# Shaping an antibody Fv against rice ORR42

The target was the two-component response regulator ORR42 from rice (Oryza sativa subsp. japonica), possibly a single domain of it.

Target sequence: MAFQTQGSNLRALLVEDIKVNRMILSQMLRKFQVETTVVQNGKEAVELFLGGETFDIVLTDNLMPIMTGPEAISKIRAMGATDVMIVGVSVDANSMEEFKDAGADLCVPKLKLEILEHILQETRSKKNKSSA

Starting Fv: VH: QVQLVQSGAEVKKPGSSVKVSCKASGGTFSVSVTHWVRQAPGQGLEWMGIIITASGKPYYNQRFKGRVTITADESTSTAYMELSSLRSEDTAVYYCARISLDDETLKLRYVWGQGTLVTVSS VL: DIVMTQTPLSLSVTPGQPASISCRSSQSLLRSDGKNMLHWYLQKPGQSPQLLIYEASNRASGVPDRFSGSGSGTDFTLKISRVEAEDVGVYYCMQTLRRPFTFGQGTKLEIK

Structure prediction before any mutation:
Amino acid sequence: MAFQTQGSNLRALLVEDIKVNRMILSQMLRKFQVETTVVQNGKEAVELFLGGETFDIVLTDNLMPIMTGPEAISKIRAMGATDVMIVGVSVDANSMEEFKDAGADLCVPKLKLEILEHILQETRSKKNKSSA
Amino acid sequence: QVQLVQSGAEVKKPGSSVKVSCKASGGTFSVSVTHWVRQAPGQGLEWMGIIITASGKPYYNQRFKGRVTITADESTSTAYMELSSLRSEDTAVYYCARISLDDETLKLRYVWGQGTLVTVSS
Amino acid sequence: DIVMTQTPLSLSVTPGQPASISCRSSQSLLRSDGKNMLHWYLQKPGQSPQLLIYEASNRASGVPDRFSGSGSGTDFTLKISRVEAEDVGVYYCMQTLRRPFTFGQGTKLEIK
């Protein structure tokens, strides 16, 4: 359909080292028509930005092999990607502060469908304000 | 600082392949990507592709129609570009260019290799 | 592919005089975060290209302040306020908004 091919979909980067979680979260994002790129650690995520990729939203775990979520966020922000919505996923209070200090916009203990829908609405609102 | 050293000049016959290496030294960076760019004699710069080092995922300029293979070996800090089915118009200087994020300053570092002349002649 | 068009293709300048090089893209280079993904390189004779300006207007480390970049969207300019002998070479603009990344044709700067 020509209307749907004009880029109305959000672009997401999912950073998740556990295969089952990648599958579940990818399916949740597909429900909201989000174009999703999936990587398994923070280093892969940062290198996608370094290689010229852009995303509307990044969803990242905290503890991952090679490079953690907060470490990746800090590097992504340092490259000037200040407008992308970044969401950290962690149940631990120390990790939530680590995400905030690294430059995450939100930190949630679990990505449930209802929470994800709200976050995606916030992402679209932030994107519309940035393009103004 | 970081230096990129490329393999030496090569003379090749049409129809053969060439593999150019690009070794990074003089610095440690947790993240980097490597571009390959060529320059035919008297001509401008042409982007050939990029490799995302951590995933090993390459992206190619479709102009080369699958003749280019870009790989990387993180253990040796070396990237490779192989161009197959060589033609005379592939005669060029081939450059690698690395973009890295400095772990201490969090600033981008842009470094180019010295270039590798590949001459394709019958 | 995004086509990058430079003007002029050749420029001959008296030392100490200003120089200006234009780069126009076939599509906007403005990324969603407000950055223009347009960069300027200098290739001195016999050397590899070196970065001068990134993201339209930021000087790379070690680049003299006589070099400045400006512009947004599709129209960009590199200016050299006072040309010196060491500035000779070929200047390229490059876009990194969308793969394949593309360069302008180059502008050869010479000293009169």
């Amino acid at each position: 359909m020509a209307f749907q091919t004009q880029g109305s979909n959000l672009r997401a980067l999912l950073v998740e080292d556990i295969k089952v979680n990648r599958m579940i979260l990818s399916q949740m994002l597909r429900k909201f028509q989000v174009e999703t790129t999936v990587v398994q650690n923070g280093k892969e995520a940062v290198e996608l930005f370094l290689g010229g990729e852009t995303f509307d939203i990044v969803l990242t775990d905290n503890l991952m092999p090679i490079m953690t979520g907060p470490e990746a966020i800090s590097k992504i922000r340092a490259m000037g990607a200040t407008d992308v919505m970044i969401v950290g996923v962690s149940v631990d209070a120390n990790s939530m502060e680590e995400f905030k200090d690294a430059g995450a916009d939100l930190c949630v203990p679990k990505l449930k469908l209802e929470i994800l829908e709200h976050i995606l609405q916030e992402t679209r609102s932030k994107k519309n304000k940035s393009s103004a | 600082q970081v230096q990129l050293v490329q393999s030496g000049a090569e003379v090749k016959k049409p129809g053969s392949s060439v593999k150019v290496s690009c070794k990074a030294s003089g610095g440690t960076f947790s993240v980097s990507v490597t571009h390959w760019v060529r320059q035919a004699p008297g001509q401008g710069l042409e982007w050939m592709g990029i490799i995302i080092t951590a995933s090993g995922k390459p992206y190619y300029n479709q102009r080369f129609k699958g003749r280019v293979t870009i790989t990387a070996d993180e253990s040796t800090s070396t990237a490779y570009m192989e161009l197959s089915s060589l033609r005379s118009e592939d005669t060029a200087v081939y450059y690698c260019a690395r973009i890295s994020l400095d772990d201490e300053t969090l600033k981008l570092r842009y470094v180019w290799g010295q270039g590798t002349l590949v001459t394709v002649s019958s | 592919d995004i086509v990058m068009t430079q003007t002029p293709l050749s420029l001959s300048v008296t030392p100490g005089q200003p120089a200006s090089i234009s780069c126009r893209s076939s599509q906007s280079l403005l990324r969603s975060d407000g950055k223009n993904m347009l960069h300027w390189y200098l290739q001195k004779p016999g050397q590899s290209p070196q970065l001068l300006i990134y993201e339209a207007s930021n000087r790379a480390s070690g680049v003299p302040d006589r070099f400045s970049g400006s512009g947004s969207g599709t129209d960009f300019t590199l200016k050299i306020s006072r040309v010196e002998a060491e500035d000779v070479g070929v200047y390229y603009c490059m876009q990194t908004l969308r793969r394949p990344f593309t360069f302008g044709q180059g502008t050869k700067l010479e000293i009169k």

The site centred on an acidic helix spanning Lys43 to Gly51, the adjoining loop, and a second helix carrying Lys75, Ala78 and Met79. H: and L: mark the antibody's heavy and light chains, and target residues have no prefix. Numbering is sequential along each chain. All structures and binding outcomes here were predicted computationally, not measured.

## 1. H:isoleucine 52 to tryptophan

In CDR-H2, H:Ile52 rested against Glu47 and Leu48. With tryptophan there, the design ranked far lower than the start, which was retained. No reliable binding arrangement emerged, perhaps because the large indole could not fit against the helix.

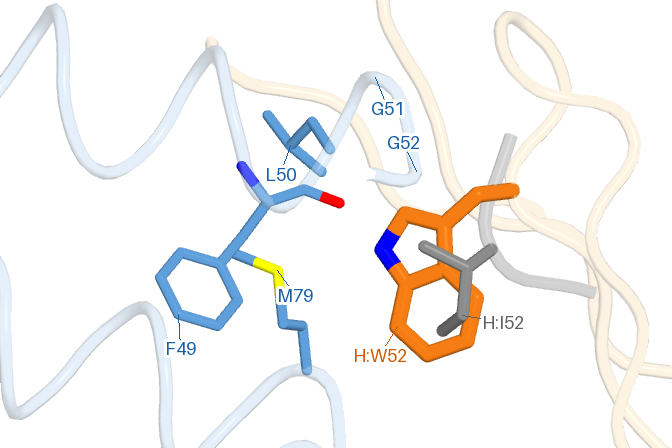
H:isoleucine 52 (gray) to tryptophan (orange), with the old binder overlaid on the new pose and target Phe49 to Gly52 and Met79 in blue. Dashes in these pictures mark polar contacts in a single prediction; the text counts only contacts that most of the models share.

## 2. H:isoleucine 52 to leucine

The same isoleucine, lying against Glu47 and Leu48, became its isomer leucine. Predicted binding improved, making this the best design so far.

H:Leu52 kept both partners. Elsewhere, H:Leu108 gained Leu50, while some contacts with Lys43, Glu44 and Glu47 were lost. Leucine branches one carbon farther from the backbone, which may have suited this surface better.

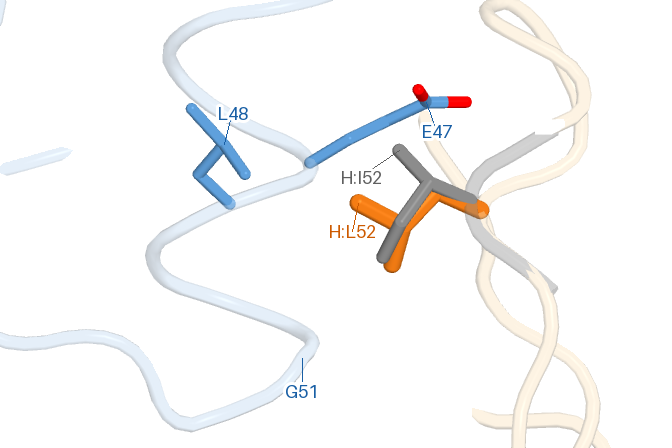
H:isoleucine 52 to leucine, beside Glu47, Leu48 and Gly51.

## 3. H:alanine 54 to histidine and H:serine 55 to lysine

In CDR-H2, H:Ala54 touched Lys43, H:Ser55 touched Glu44, and both backbones hydrogen-bonded to Glu47. The predicted effect of replacing them was strongly negative, and the pair was dropped.

The antibody could no longer be placed with confidence. Although lysine's charge complements glutamate, either larger side chain may have crowded the turn holding Glu47.

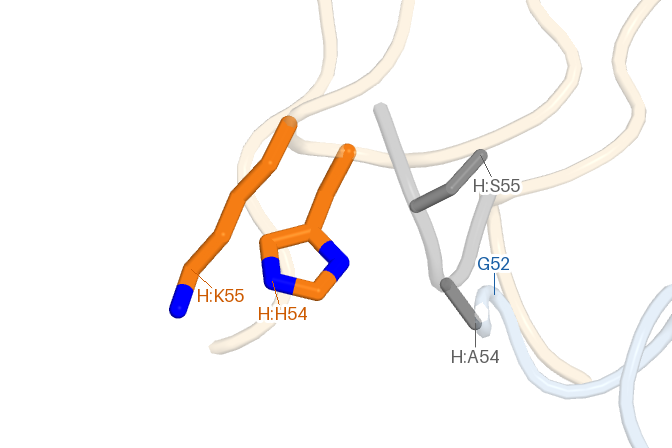
H:alanine 54 to histidine and H:serine 55 to lysine near Gly52, with the old binder overlaid on the new pose.

## 4. H:leucine 52 to serine

H:Leu52, which covered Glu47 and Leu48, gave way to a small polar residue. Predicted binding was greatly reduced, so leucine stayed. The modelled complex was too uncertain to interpret, but serine probably offered too little nonpolar surface for Leu48.

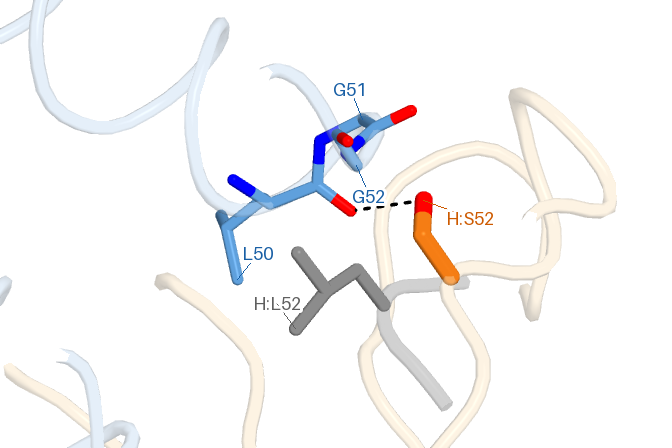
H:leucine 52 to serine near Leu50, Gly51 and Gly52, with the old binder overlaid on the new pose.

## 5. L:serine 32 to aspartate and L:arginine 99 to methionine

L:Ser32 in CDR-L1 hydrogen-bonded to Asp83. L:Arg99 in CDR-L3 formed a salt bridge with Glu53 and bonded to the Gly51 backbone. The new design ranked lower and was set aside.

L:Asp32 paired with Lys127 instead, L:Met99 only grazed Gly51, and several heavy-chain contacts with Leu50 and Gly51 disappeared. Repulsion from Asp83 may have contributed, although neither change was isolated.

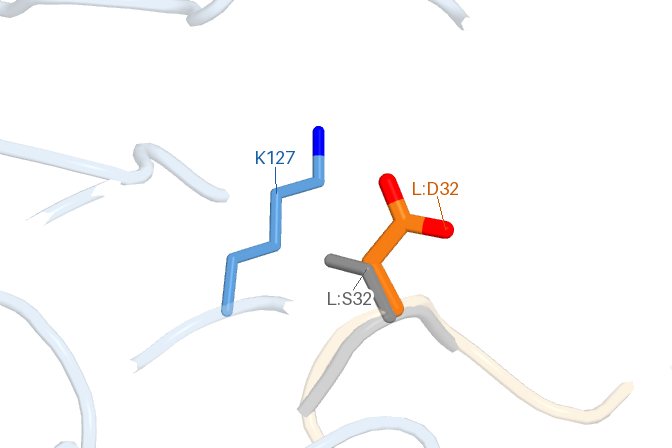
L:serine 32 to aspartate near Lys127, with the old binder overlaid on the new pose.

## 6. H:leucine 52 to valine

Valine, one carbon smaller, replaced the leucine facing Glu47 and Leu48. This design ranked far lower, leaving leucine in place.

No dependable pose was found. Hydrophobicity alone was apparently insufficient: valine and serine seemed too short, tryptophan too bulky, and isoleucine adequate in size but less well shaped.

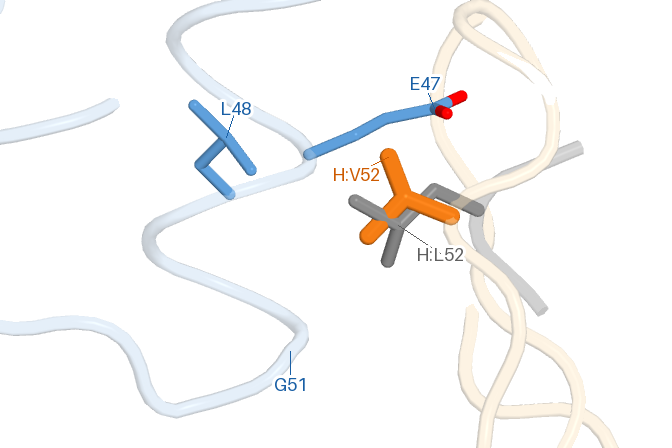
H:leucine 52 to valine, beside Glu47, Leu48 and Gly51.

## 7. L:arginine 31 to histidine and L:lysine 35 to serine

In CDR-L1, L:Arg31 lightly brushed Thr54, Met79 and Gly80, while L:Lys35 lay against Gly80. Changing both sharply reduced predicted binding, and neither change was kept.

The antibody's placement became uncertain. Removing two positive charges near an acidic surface was a plausible cause, but the loss could not be assigned to either change.

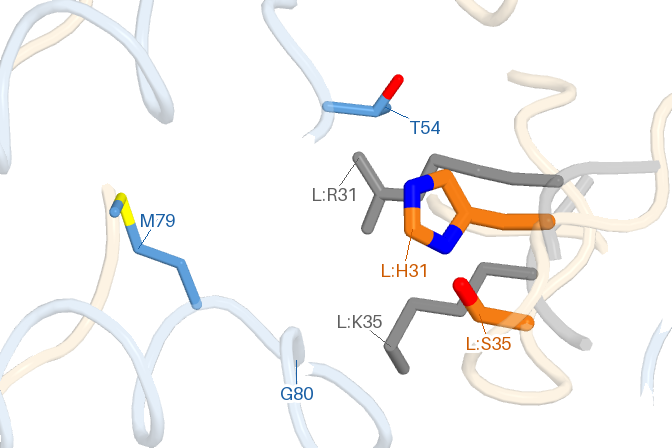
L:arginine 31 to histidine and L:lysine 35 to serine, with Thr54, Met79 and Gly80.

## 8. H:threonine 53 to leucine and L:arginine 31 to histidine

H:Thr53 in CDR-H2 bonded to Glu47 through its backbone, and L:Arg31 skimmed Thr54, Met79 and Gly80. The predicted effect was negative, so design 2 remained the best design so far.

L:His31 settled against Thr54, but H:Leu53 scarcely reached Glu47. H:Ser30 lost its bond to Lys43 and H:Leu108 left Leu50. These losses may have outweighed new packing by CDR-H1, with either change potentially responsible.

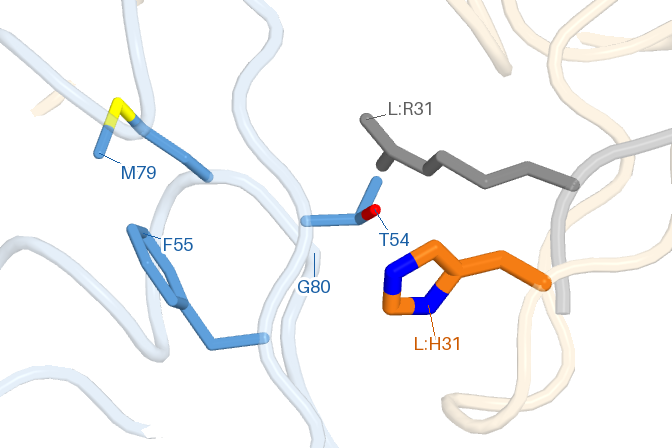
L:arginine 31 to histidine, with Thr54, Phe55, Met79 and Gly80.

## 9. L:aspartate 33 to asparagine

L:Asp33 in CDR-L1 used its backbone to hydrogen-bond to Asp83. With the neutral amide, predicted binding improved, and the change was carried forward.

L:Asn33 preserved that bond and added one to the Gly80 backbone, although H:Ser30 lost its bond to Lys43. Asparagine probably helped by removing a negative charge beside Asp83 while supplying a hydrogen-bond donor.

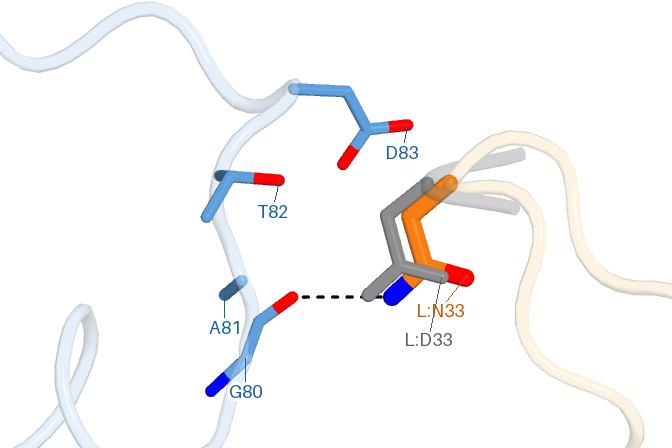
L:aspartate 33 to asparagine, beside the loop from Gly80 to Asp83.

## 10. H:serine 32 to alanine, H:lysine 57 to arginine and H:proline 58 to threonine

H:Ser32 in CDR-H1 made only glancing contact with Glu47 and Leu50, and the two CDR-H2 residues had no consistent partner. The combination ranked higher and became the best design so far.

H:Arg57 now hydrogen-bonded to the backbone of Val38, on a target strand. H:Ala32 remained marginal and H:Thr58 found no lasting contact. The new bond was a plausible contributor, but the three changes were not separated.

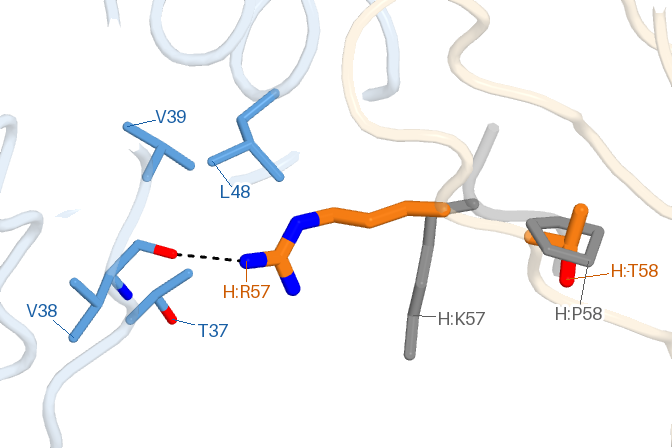
H:lysine 57 to arginine and H:proline 58 to threonine, with Thr37, Val38, Val39 and Leu48.

## 11. H:valine 33 to leucine, L:threonine 96 to leucine and L:arginine 99 to tyrosine

H:Val33 in CDR-H1 sat against Leu50. In CDR-L3, L:Thr96 just reached Gly52 and L:Arg99 paired with Glu53. Predicted binding was much reduced, and all three changes were discarded.

H:Leu33 touched Glu47 as well as Leu50, L:Leu96 had no stable partner, and L:Tyr99 bonded to the Gly51 backbone. The salt bridge vanished, as did CDR-L1 contacts with Asp83 and Gly80. The altered bulk may have shifted the light chain.

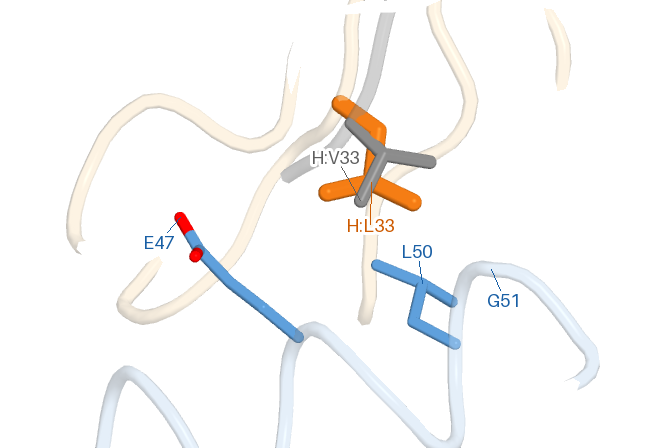
H:valine 33 to leucine, beside Glu47, Leu50 and Gly51.

## 12. L:serine 32 to lysine and L:asparagine 33 to tyrosine

Both original CDR-L1 residues hydrogen-bonded to Asp83, and L:Asn33 also bonded to the Gly80 backbone. Replacing them had a negative predicted effect, so both stayed.

The new residues each bonded to the Phe55 backbone. L:Lys32 also formed a salt bridge with Asp56, and L:Tyr33 lay across Ala81, Asp83 and Val84. These gains apparently did not repay the original hydrogen bonds and lost packing at Met79 and Gly80.

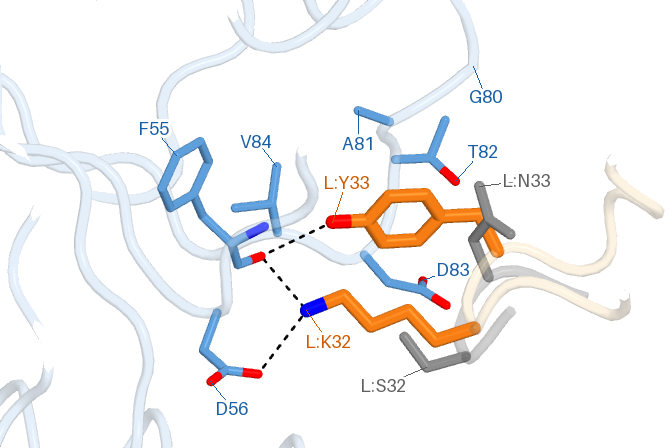
L:serine 32 to lysine and L:asparagine 33 to tyrosine, with Phe55, Asp56 and Gly80 to Val84.

## 13. H:threonine 53 to leucine and L:arginine 98 to glutamine

H:Thr53 held Glu47 through its backbone, whereas L:Arg98 in CDR-L3 had no persistent target contact. This design ranked slightly higher, and both changes were kept.

H:Leu53 retained the backbone bond this time, and L:Gln98 remained unengaged, so the contacts did not explain the gain. The result hinted that L:His31 had been the liability in design 8, though the surrounding sequence differed.

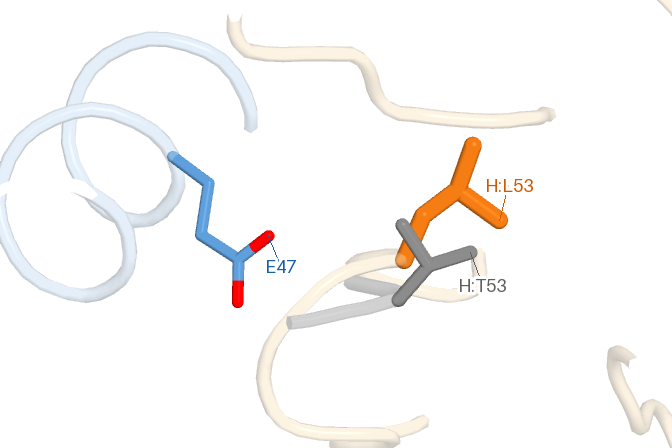
H:threonine 53 to leucine, beside Glu47.

## 14. H:phenylalanine 29 to serine and H:isoleucine 99 to threonine

H:Phe29 in CDR-H1 grazed Lys43, and H:Ile99 in CDR-H3 pressed against Leu50. The predicted effect was positive, giving a new best design so far.

H:Ser29 had no regular partner and H:Thr99 still met Leu50, while H:Leu108 lost its contact there. Both replacements were smaller and more polar, but the contacts offered no clear reason for the improvement.

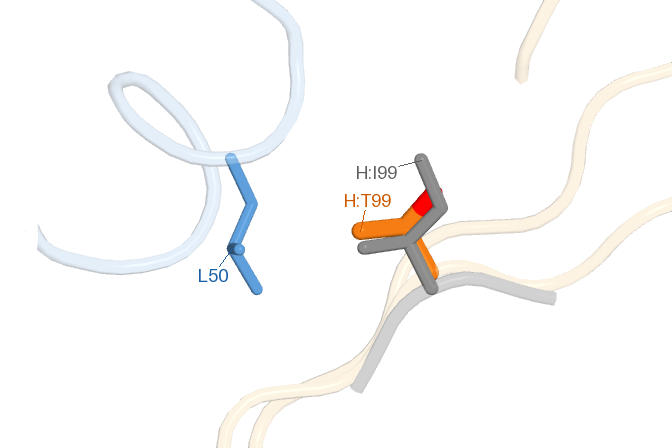
H:isoleucine 99 to threonine, beside Leu50.

## 15. L:arginine 99 to histidine

L:Arg99, the salt-bridge partner of Glu53, was now changed alone. Predicted binding was essentially unchanged, and arginine was retained.

L:His99 bonded to the Gly51 backbone, while H:Tyr59 picked up packing and a hydrogen bond with Glu53. That exchange may have compensated, suggesting that losing the salt bridge did not by itself explain designs 5 and 11.

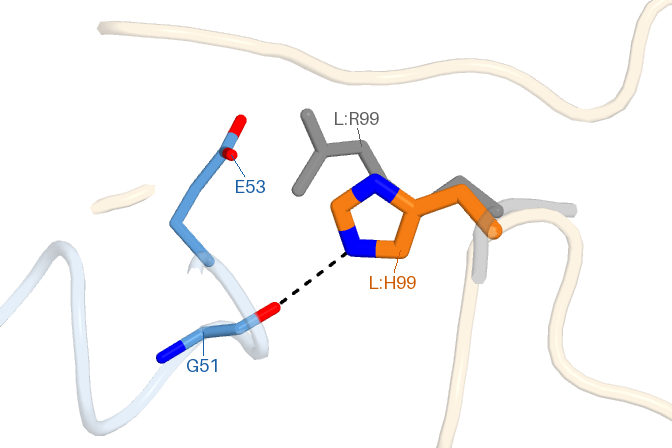
L:arginine 99 to histidine, with Gly51 and Glu53.

## 16. H:arginine 57 to tyrosine

H:Arg57 reached from CDR-H2 to hydrogen-bond with the Val38 backbone. Tyrosine reduced predicted binding and was not adopted.

H:Tyr57 only brushed Glu53, and H:Ser55 lost its bonds to Glu47, although CDR-H1 gained backbone bonds to the helix. Arginine's long, flexible donor side chain probably both reached the strand and helped seat the loop.

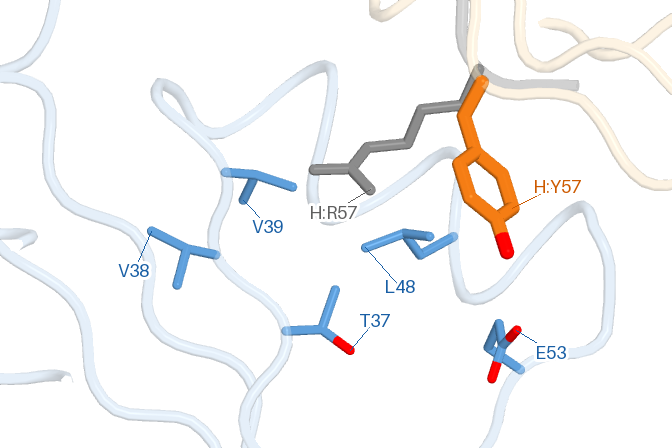
H:arginine 57 to tyrosine, with Thr37 to Val39, Leu48 and Glu53.

## The final design and what the target favored

Design 14 was the overall best, accumulating the changes from designs 2, 9, 10, 13 and 14. It ranked far higher than the start, and its interface was predicted with confidence.

Final Fv: VH: QVQLVQSGAEVKKPGSSVKVSCKASGGTSSVAVTHWVRQAPGQGLEWMGIILLASGRTYYNQRFKGRVTITADESTSTAYMELSSLRSEDTAVYYCARTSLDDETLKLRYVWGQGTLVTVSS VL: DIVMTQTPLSLSVTPGQPASISCRSSQSLLRSNGKNMLHWYLQKPGQSPQLLIYEASNRASGVPDRFSGSGSGTDFTLKISRVEAEDVGVYYCMQTLQRPFTFGQGTKLEIK

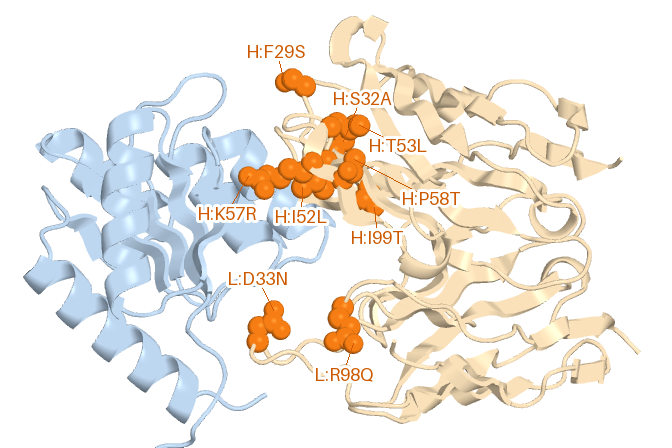
The whole final complex, with the target pale blue, the binder pale orange and side chains differing from the start as orange spheres.

The predictions favored a close fit between CDR-H2 and the acidic helix. Leucine at H:52 covered Glu47 and Leu48, the backbone of H:53 to H:55 held Glu47, small residues occupied H:54 and H:55, and arginine at H:57 reached Val38. Nearby, H:Val31 lay along the helix, and H:Val33 and H:Thr99 met Leu50. On the second helix, CDR-H3 leucines covered Lys75, Ala78 and Met79, and H:Asp103 paired with Lys75, though none of these was varied.

On the light chain, the predictions favored compact, neutral hydrogen-bonding residues at L:32 and L:33 facing Asp83, flanked by basic L:Arg31 and L:Lys35. Position L:99 accepted arginine or histidine.

They argued against shorter or much bulkier residues at H:52, tyrosine at H:57 and negative charge beside Asp83. Less certainly, because the changes came in pairs, they also disfavored enlarging H:54 and H:55, enlarging L:32 and L:33, or stripping the positive charges from CDR-L1.